Q: What surface does this antibody Fv cover on its target, barrier-to-autointegration factor from Mytilus?

The target sequence is: MATPSAKHATFASRSIKGVGVGDVPGIGDKSKERLSKEKITKAQQLLGHFLILDMDKEKFKDFLQKFGMNEKQQTDAFNAVNDWAEQHL

The starting binder is: VH: EVQLVESGGGLVQPGGSLRLSCAASGFTLSSYSMHWVRQAPGKGLEWVASIRVLYEIIYYADSVKGRFTISADTSKNTAYLQMNSLRAEDTAVYYCARSLWPFPPNDYFAYWGQGTLVTVSS VL: DIQMTQSPSSLSASVGDRVTITCRASQSIYNSLAWYQQKPGKAPKLLIYSASTLQSGVPSRFSGSRSGTDFTLTISSLQPEDFATYYCQQDYGDSITFGQGTKVEIK

Predicted complex (target, then binder):
């Protein structure tokens, strides 16, 4: 199993309250701007969409690609949000 | 059953205005995205505008920005397209359409109305 | 805007033929593509979304695929009711654009 990045480990180990969507691994400035146009500015809102999609990896990645995320960025964001959910739900 | 019914089309002079209506039934408008797509006689499909109804998130095609306004009235379960400063090139059949699912946001046009004709002519 | 270049512009085929229509995006749109069928005087009908997912009620002879920025609609065995114009449409980012259309005529 690969060692998670520092950004991933920090995100997955802390409260999601007040966390900006750009602090989710895989979400850069361009994706953050696109998400903001859809009123998704907080990590908790992104988690909400993940939960609506029943935590399904492929459905969540398909949703993320609409915001200009490539395959690696989609995977990084899924892994981070999924790990957070498994630790804290 | 999901149904969309457009109305308000007609003949208008250049520079004039029209308001199109899209009356929806079989679903709650506020849950979905609504769209206007037009088709000039003998031509292909052209997207015009979209609204994510719940949060009033709105997108326009460049060809209509500043002239057209999309809106929705959830109490009447109806979407609207206000068209101002009309030009001959706006002549088309105008369709309203609904997104495939309510969340996440999407622009797959799963349900369409019958269309309403707008003719802009002197 | 993302340009969708559709080919061919028209084609004729016999009942039972395999028909292939292609659409190329001017940039990567991943799987954010839909296919529509439009018959004369009617509104378009959604056939396929997310590049390859068949909409409910659409016959299984219709299928979609993607290779990079190239997307393909395939009708495995053309039927008389498949006479129509077909459009691709991208659902990526802020803009929405359609291909120019492909008219399919039955011999």
């Amino acid at each position: 199993m690969a060692t998670p990045s520092a950004k991933h480990a920090t995100f997955a180990s802390r409260s999601i309250k007040g966390v900006g969507v750009g602090d989710v691994p895989g979400i850069g400035d361009k994706s953050k701007e696109r998400l903001s146009k859809e009123k998704i500015t907080k990590a908790q809102q992104l988690l909400g969409h993940f939960l609506i999609l029943d935590m399904d990896k492929e459905k969540f990645k398909d949703f993320l690609q609409k915001f200009g995320m490539n395959e690696k960025q989609q995977t990084d964001a899924f892994n981070a949000v999924n790990d957070w959910a498994e630790q804290h739900l | 059953e999901v149904q969309l019914v457009e109305s308000g089309g007609g003949l208008v002079q250049p520079g004039g205005s029209l308001r199109l209506s899209c009356a929806a039934s079989g679903f709650t408008l506020s849950s979905y995205s609504m769209h206007w797509v037009r088709q000039a006689p003998g031509k292909g499909l052209e997207w015009v505008a979209s609204i994510r109804v719940l949060y009033e998130i709105i997108y326009y095609a460049d060809s209509v920005k500043g002239r057209f306004t999309i809106s929705a009235d959830t109490s009447k379960n109806t979407a609207y397209l206000q068209m101002n400063s009309l030009r001959a090139e706006d002549t088309a059949v105008y369709y309203c359409a609904r997104s495939l699912w309510p969340f996440p946001p999407n622009d797959y046009f799963a349900y369409w109305g019958q269309g309403t004709l707008v003719t802009v002519s002197s | 805007d993302i340009q969708m270049t559709q080919s061919p512009s028209s084609l004729s085929a016999s009942v039972g033929d395999r028909v292939t229509i292609t659409c190329r995006a001017s940039q990567s749109i991943y799987n954010s593509l839909a296919w529509y069928q439009q018959k004369p005087g009617k509104a378009p009908k959604l056939l396929i979304y997310s590049a390859s997912t068949l909409q409910s009620g659409v016959p299984s002879r219709f299928s979609g695929s993607r290779s990079g920025t190239d997307f393909t609609l395939t009708i495995s065995s053309l039927q008389p009711e498949d006479f129509a114009t077909y459009y691709c449409q991208q659902d990526y980012g802020d803009s929405i654009t359609f291909g120019q259309g492909t008219k399919v005529e039955i011999k």

A: It covers a largely helical, charged surface. The heavy chain meets target K37, E38 and K39 and a hydrophobic patch around I52, L53 and F63. The light chain lies along target Q65 to N70, and both chains reach K66. Numbering is sequential along each chain, with no antibody scheme. All structures and binding outcomes here are computed, and none is measured.

Q: Is light-chain S50I an upgrade or a downgrade for binding?

A: A predicted upgrade, and it becomes the parent, the design that further edits build on. Serine in CDR-L2 only grazes target D62, whereas isoleucine rests against K59 and D62. The gain may come from covering the carbon portions of these charged side chains.

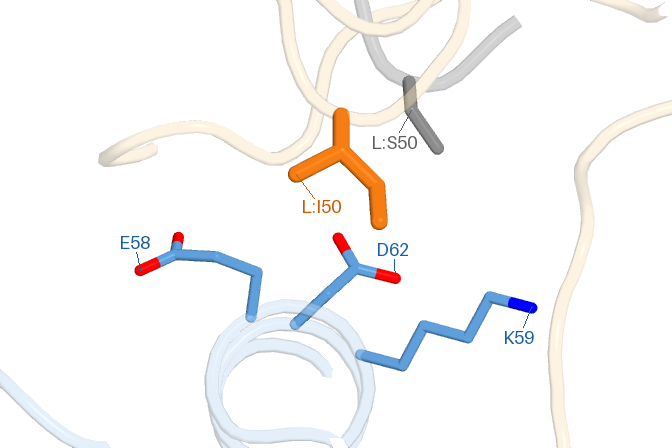
Light-chain S50I, with the old side chain gray, the new one orange, and target E58, K59 and D62 blue. Here and below, any dashes link polar atoms that lie close in one sampled model; only those that persist from model to model count as bonds in the text.

Q: Does light-chain I50S with Y92F sacrifice binding strength?

A: Yes, predicted strength falls. Serine gives up the packing just gained. Phenylalanine in CDR-L3 still lies against target Q65 and G68, but lacks the hydroxyl that bonds to the G68 backbone. Either loss could contribute.

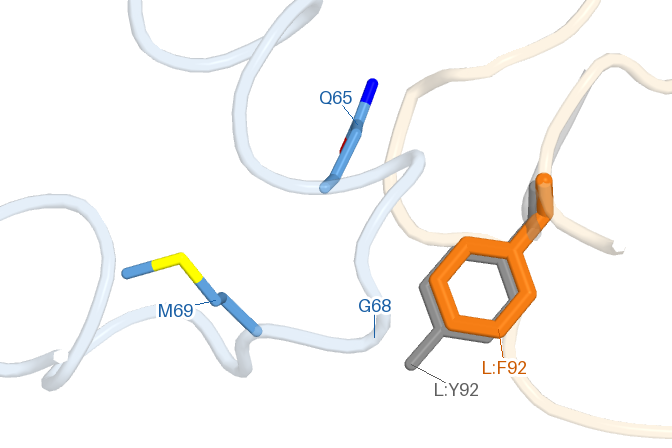
Light-chain Y92F beside target Q65, G68 and M69.

Q: Does light-chain I50L enhance binding?

A: No, it reduces predicted binding. Leucine touches target K59 and D62 just as isoleucine does, so the contacts do not explain the difference.

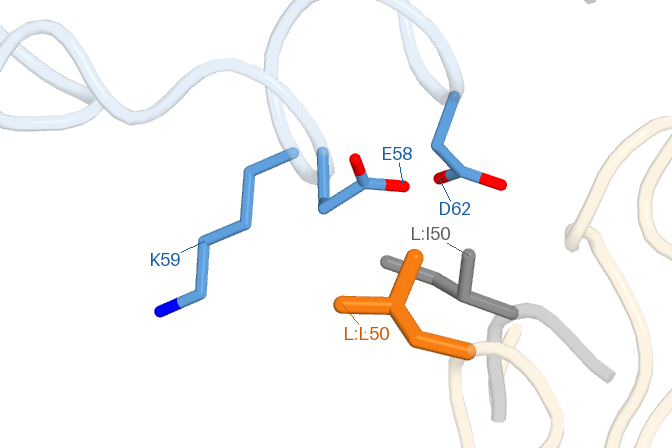
Light-chain I50L beside target E58, K59 and D62.

Q: Is the heavy-chain Y59W mutant better, worse or tied?

A: Far worse, by prediction. This CDR-H2 tyrosine lies against target K37 and E38 and hydrogen-bonds to E38. Tryptophan is bulkier and lacks the hydroxyl, which may spoil the fit, but the mutant cannot be placed reliably on the target.

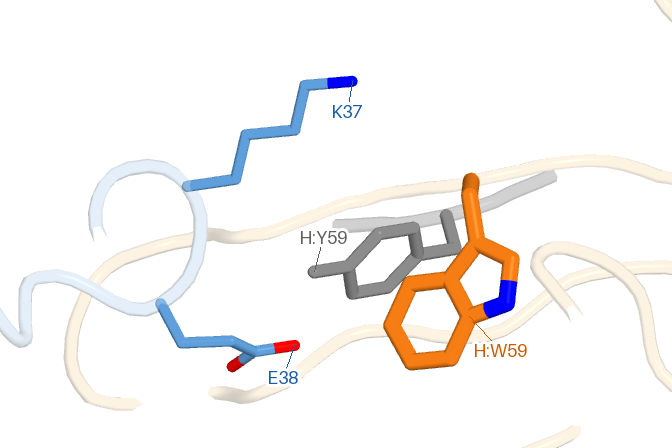
Heavy-chain Y59W beside target K37 and E38.

Q: Is heavy-chain Y59D an upgrade or a downgrade?

A: A large predicted downgrade, again without a trustworthy bound structure. Aspartate removes the ring that covers target K37 and E38, and its negative charge may repel E38.

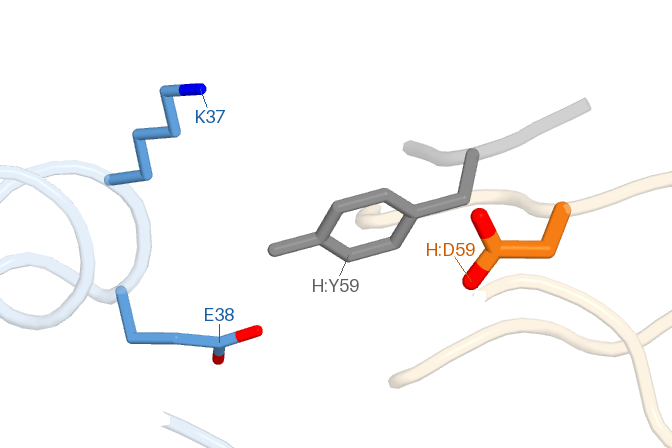
Heavy-chain Y59D beside target K37 and E38.

Q: Does heavy-chain D107E sacrifice binding strength?

A: Yes, computed strength drops. The CDR-H3 aspartate forms a salt bridge with target K66, while the longer glutamate only leans against it. Heavy-chain N106 gains hydrogen bonds to target D62, apparently too little to compensate. Keeping a charge does not guarantee keeping its pairing.

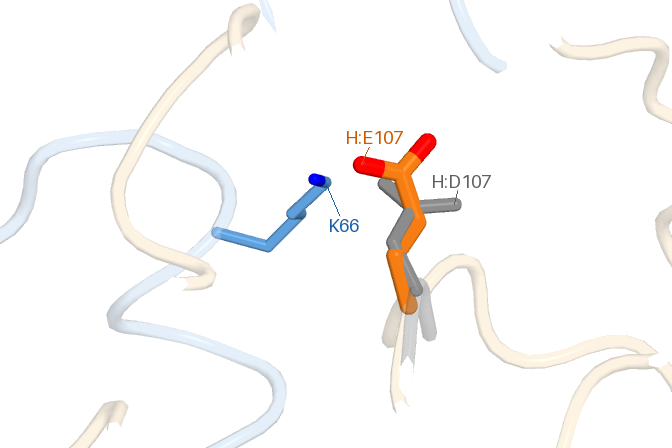
Heavy-chain D107E beside target K66.

Q: Does light-chain I50Y enhance binding?

A: No, modelled binding weakens. Tyrosine keeps contact with target D62 and hydrogen-bonds to E58, but leaves K59, and heavy-chain P105 loses its contact with target K66. The compact isoleucine seems to fit better than a long ring.

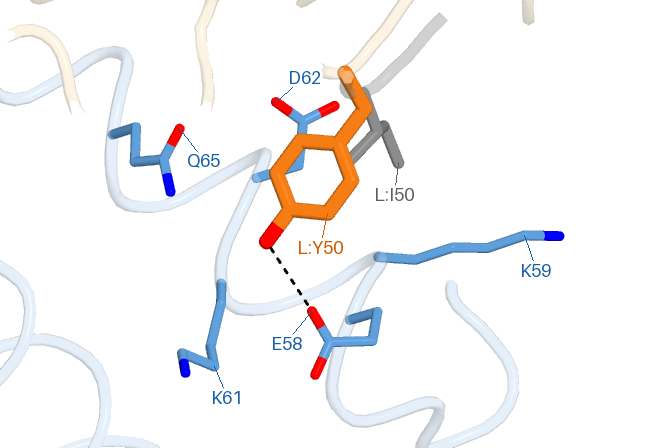
Light-chain I50Y beside target E58, K59, K61, D62 and Q65.

Q: How would you tag heavy-chain R52N: better, worse or tie?

A: Far worse in the predictions. The CDR-H2 arginine presses against target E38 and forms a salt bridge with it, despite lying near positive K66. Short, neutral asparagine cannot make that bridge, a likely cause, though the mutant's bound arrangement is uncertain.

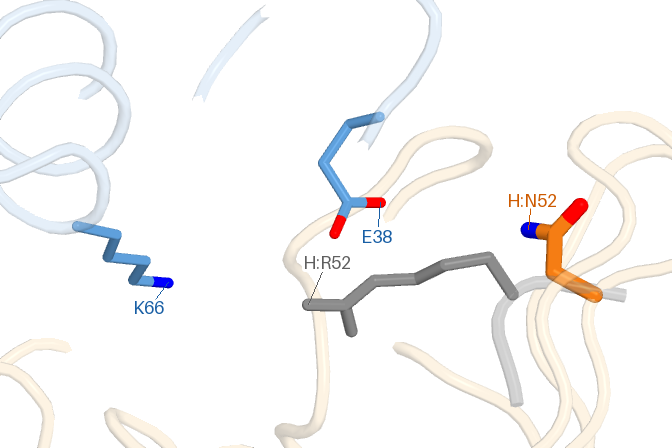
Heavy-chain R52N beside target E38 and K66.

Q: Is heavy-chain D107S an upgrade or a downgrade?

A: A predicted downgrade. The salt bridge to target K66 disappears, and serine finds no lasting partner. Heavy-chain P105 and light-chain Y92 also lose some packing. Together with the glutamate mutant, this suggests that both the charge and the length of aspartate matter.

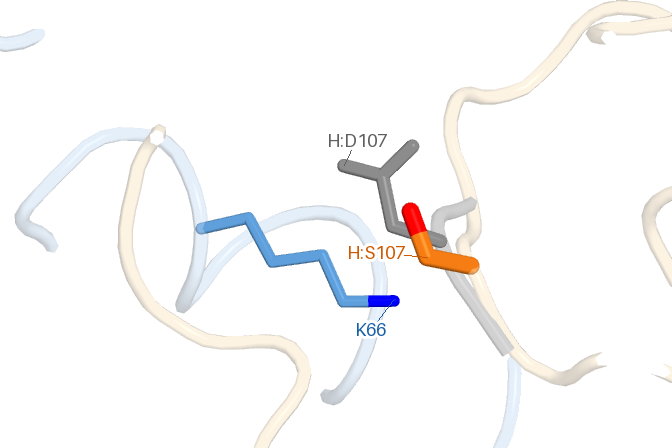
Heavy-chain D107S beside target K66.

Q: Does light-chain D91E with G93D sacrifice binding strength?

A: Yes, binding is expected to weaken. In CDR-L3, glutamate keeps both the salt bridge to target K66 and the unfavorable closeness to negative D62. Replacing the glycine loses its backbone hydrogen bonds to target K66, and the new aspartate merely brushes R34 and K66. That loss is a plausible cause, but the edits are not separated.

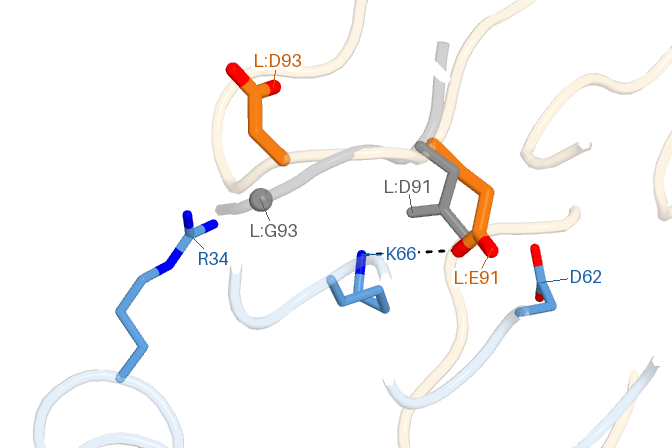
Light-chain D91E and G93D beside target R34, D62 and K66.

Q: Does heavy-chain Y59E enhance binding?

A: No, it greatly reduces predicted binding. Glutamate holds none of tyrosine's contacts with target K37 and E38, and heavy-chain I57 and P104 lose touch with target K39 and I52, respectively. Since both acids and tryptophan fare badly, the site probably needs tyrosine's particular shape and hydrogen bond.

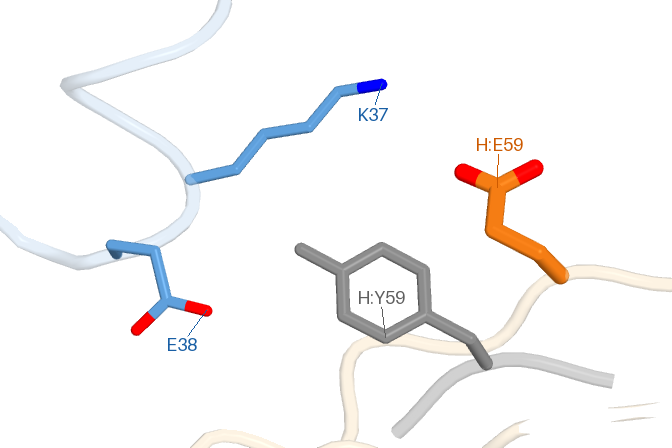
Heavy-chain Y59E beside target K37 and E38.

Q: Is the light-chain D91R mutant better, worse or tied?

A: Far better by prediction, and it becomes the parent. Aspartate pairs with target K66 but sits near the like charge of D62. Arginine instead forms a salt bridge with target D62 and hydrogen-bonds to its backbone, while still touching K66. Light-chain Y92 and G93 add bonds to the backbones of target M69 and Q65, respectively. Turning repulsion into attraction probably outweighs the lost bridge, especially as heavy-chain D107 still pairs with target K66.

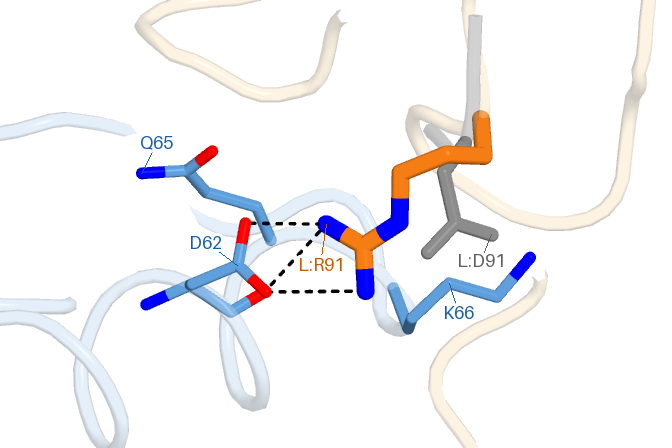
Light-chain D91R beside target D62, Q65 and K66.

Q: Is heavy-chain I57V with light-chain N31T an upgrade or a downgrade?

A: A predicted upgrade, and both edits join the parent. Valine in CDR-H2 covers target K37, E38 and K39 as isoleucine does. Threonine in CDR-L1 keeps a backbone hydrogen bond to target Q65 and adds one through its side chain. That bond may help, but neither edit is tried alone.

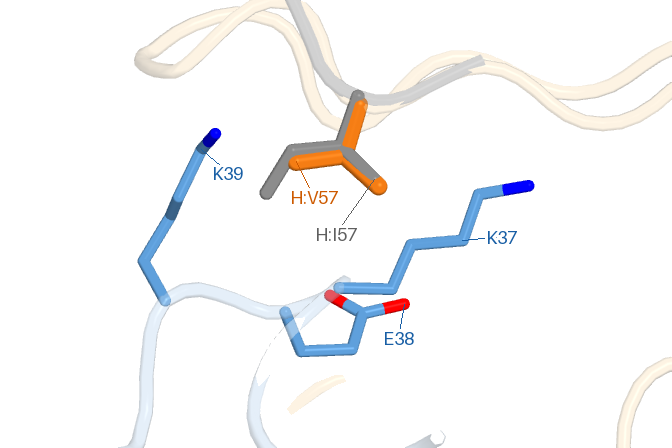
Heavy-chain I57V beside target K37, E38 and K39.

Q: Does light-chain R91P sacrifice binding strength?

A: Yes, modelled strength falls. Proline retains the backbone hydrogen bond to target K66 but loses arginine's bonds to D62, the likely cost. Contacts also shift elsewhere: heavy-chain W101 meets target L53 and K59, while light-chain T31 loses its backbone bond to target Q65.

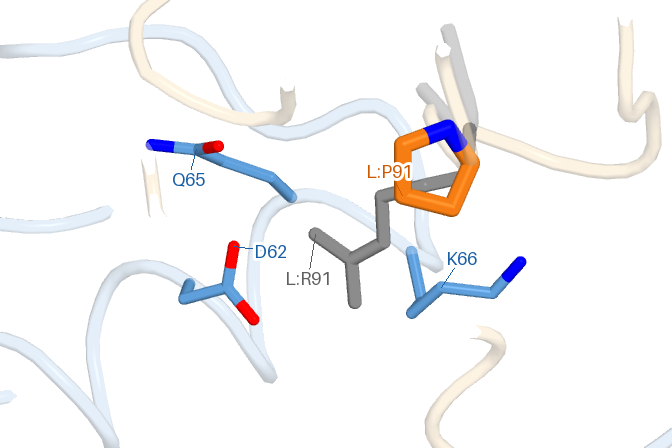
Light-chain R91P beside target D62, Q65 and K66.

Q: Does light-chain T31A enhance binding?

A: No, predicted binding declines. Alanine keeps the backbone bond to target Q65 but has no hydroxyl for the side-chain bond. This supports a role for threonine's hydroxyl, although light-chain D94 also loses a salt bridge to target R34, and heavy-chain I58 a bond to target K37.

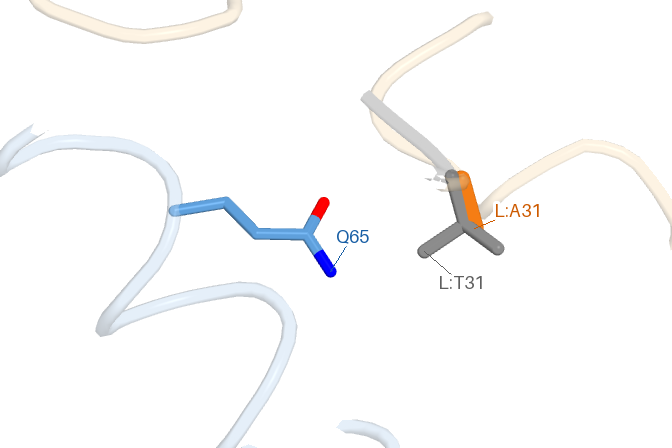
Light-chain T31A beside target Q65.

Q: How would you tag light-chain S32N with Y92D: better, worse or tie?

A: Far worse, as computed. Asparagine in CDR-L1 trades serine's hydrogen bonds to target Q65 for simple contact and a bond to D62. Aspartate bonds to target Q65 but loses tyrosine's packing and its bonds to the G68 and M69 backbones. Light-chain Y30 gains contacts with target E58 and K61, while heavy-chain D107 loses its bridge to target K66. The interface seems to shift, and neither edit can be blamed alone.

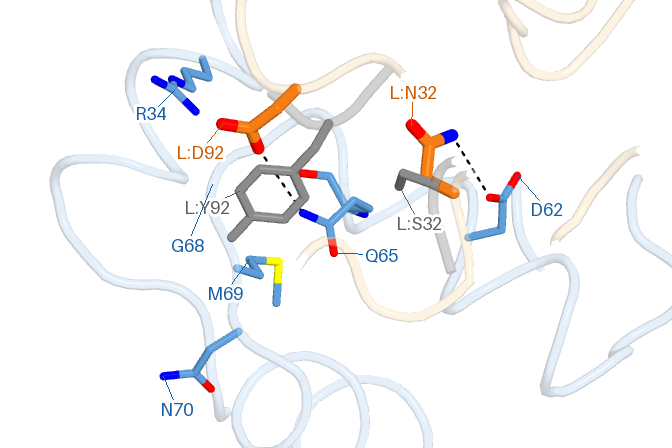
Light-chain S32N and Y92D beside target R34, D62, Q65, G68, M69 and N70.

Q: Which design comes out best overall?

A: The one carrying heavy-chain I57V and light-chain N31T, S50I and D91R. It is predicted to bind far better than the start, with a confidently modelled interface.

Its sequence is: VH: EVQLVESGGGLVQPGGSLRLSCAASGFTLSSYSMHWVRQAPGKGLEWVASIRVLYEVIYYADSVKGRFTISADTSKNTAYLQMNSLRAEDTAVYYCARSLWPFPPNDYFAYWGQGTLVTVSS VL: DIQMTQSPSSLSASVGDRVTITCRASQSIYTSLAWYQQKPGKAPKLLIYIASTLQSGVPSRFSGSRSGTDFTLTISSLQPEDFATYYCQQRYGDSITFGQGTKVEIK

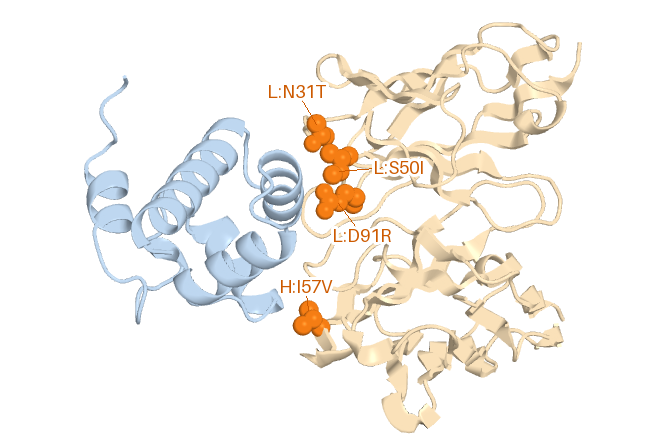
The whole final complex, with the target pale blue, the binder pale orange, and side chains that differ from the start as orange spheres.

Q: What does this target want from a binder?

A: The predictions favor charges matched locally: heavy-chain R52 to target E38, heavy-chain D107 to target K66, and light-chain R91 to target D62. They favor tyrosines that both pack and hydrogen-bond at heavy-chain 59 and, less certainly, light-chain 92. Isoleucine suits light-chain 50, and small hydroxyl side chains facing target Q65 suit light-chain 31 and perhaps 32. Heavy-chain F103, P104 and P105 cover the hydrophobic patch, though no edit tests them.

The predictions argue against acids next to target E38 or D62, and against giving up those three salt bridges. Even conservative swaps, such as leucine at light-chain 50 or glutamate at heavy-chain 107, are expected to cost binding.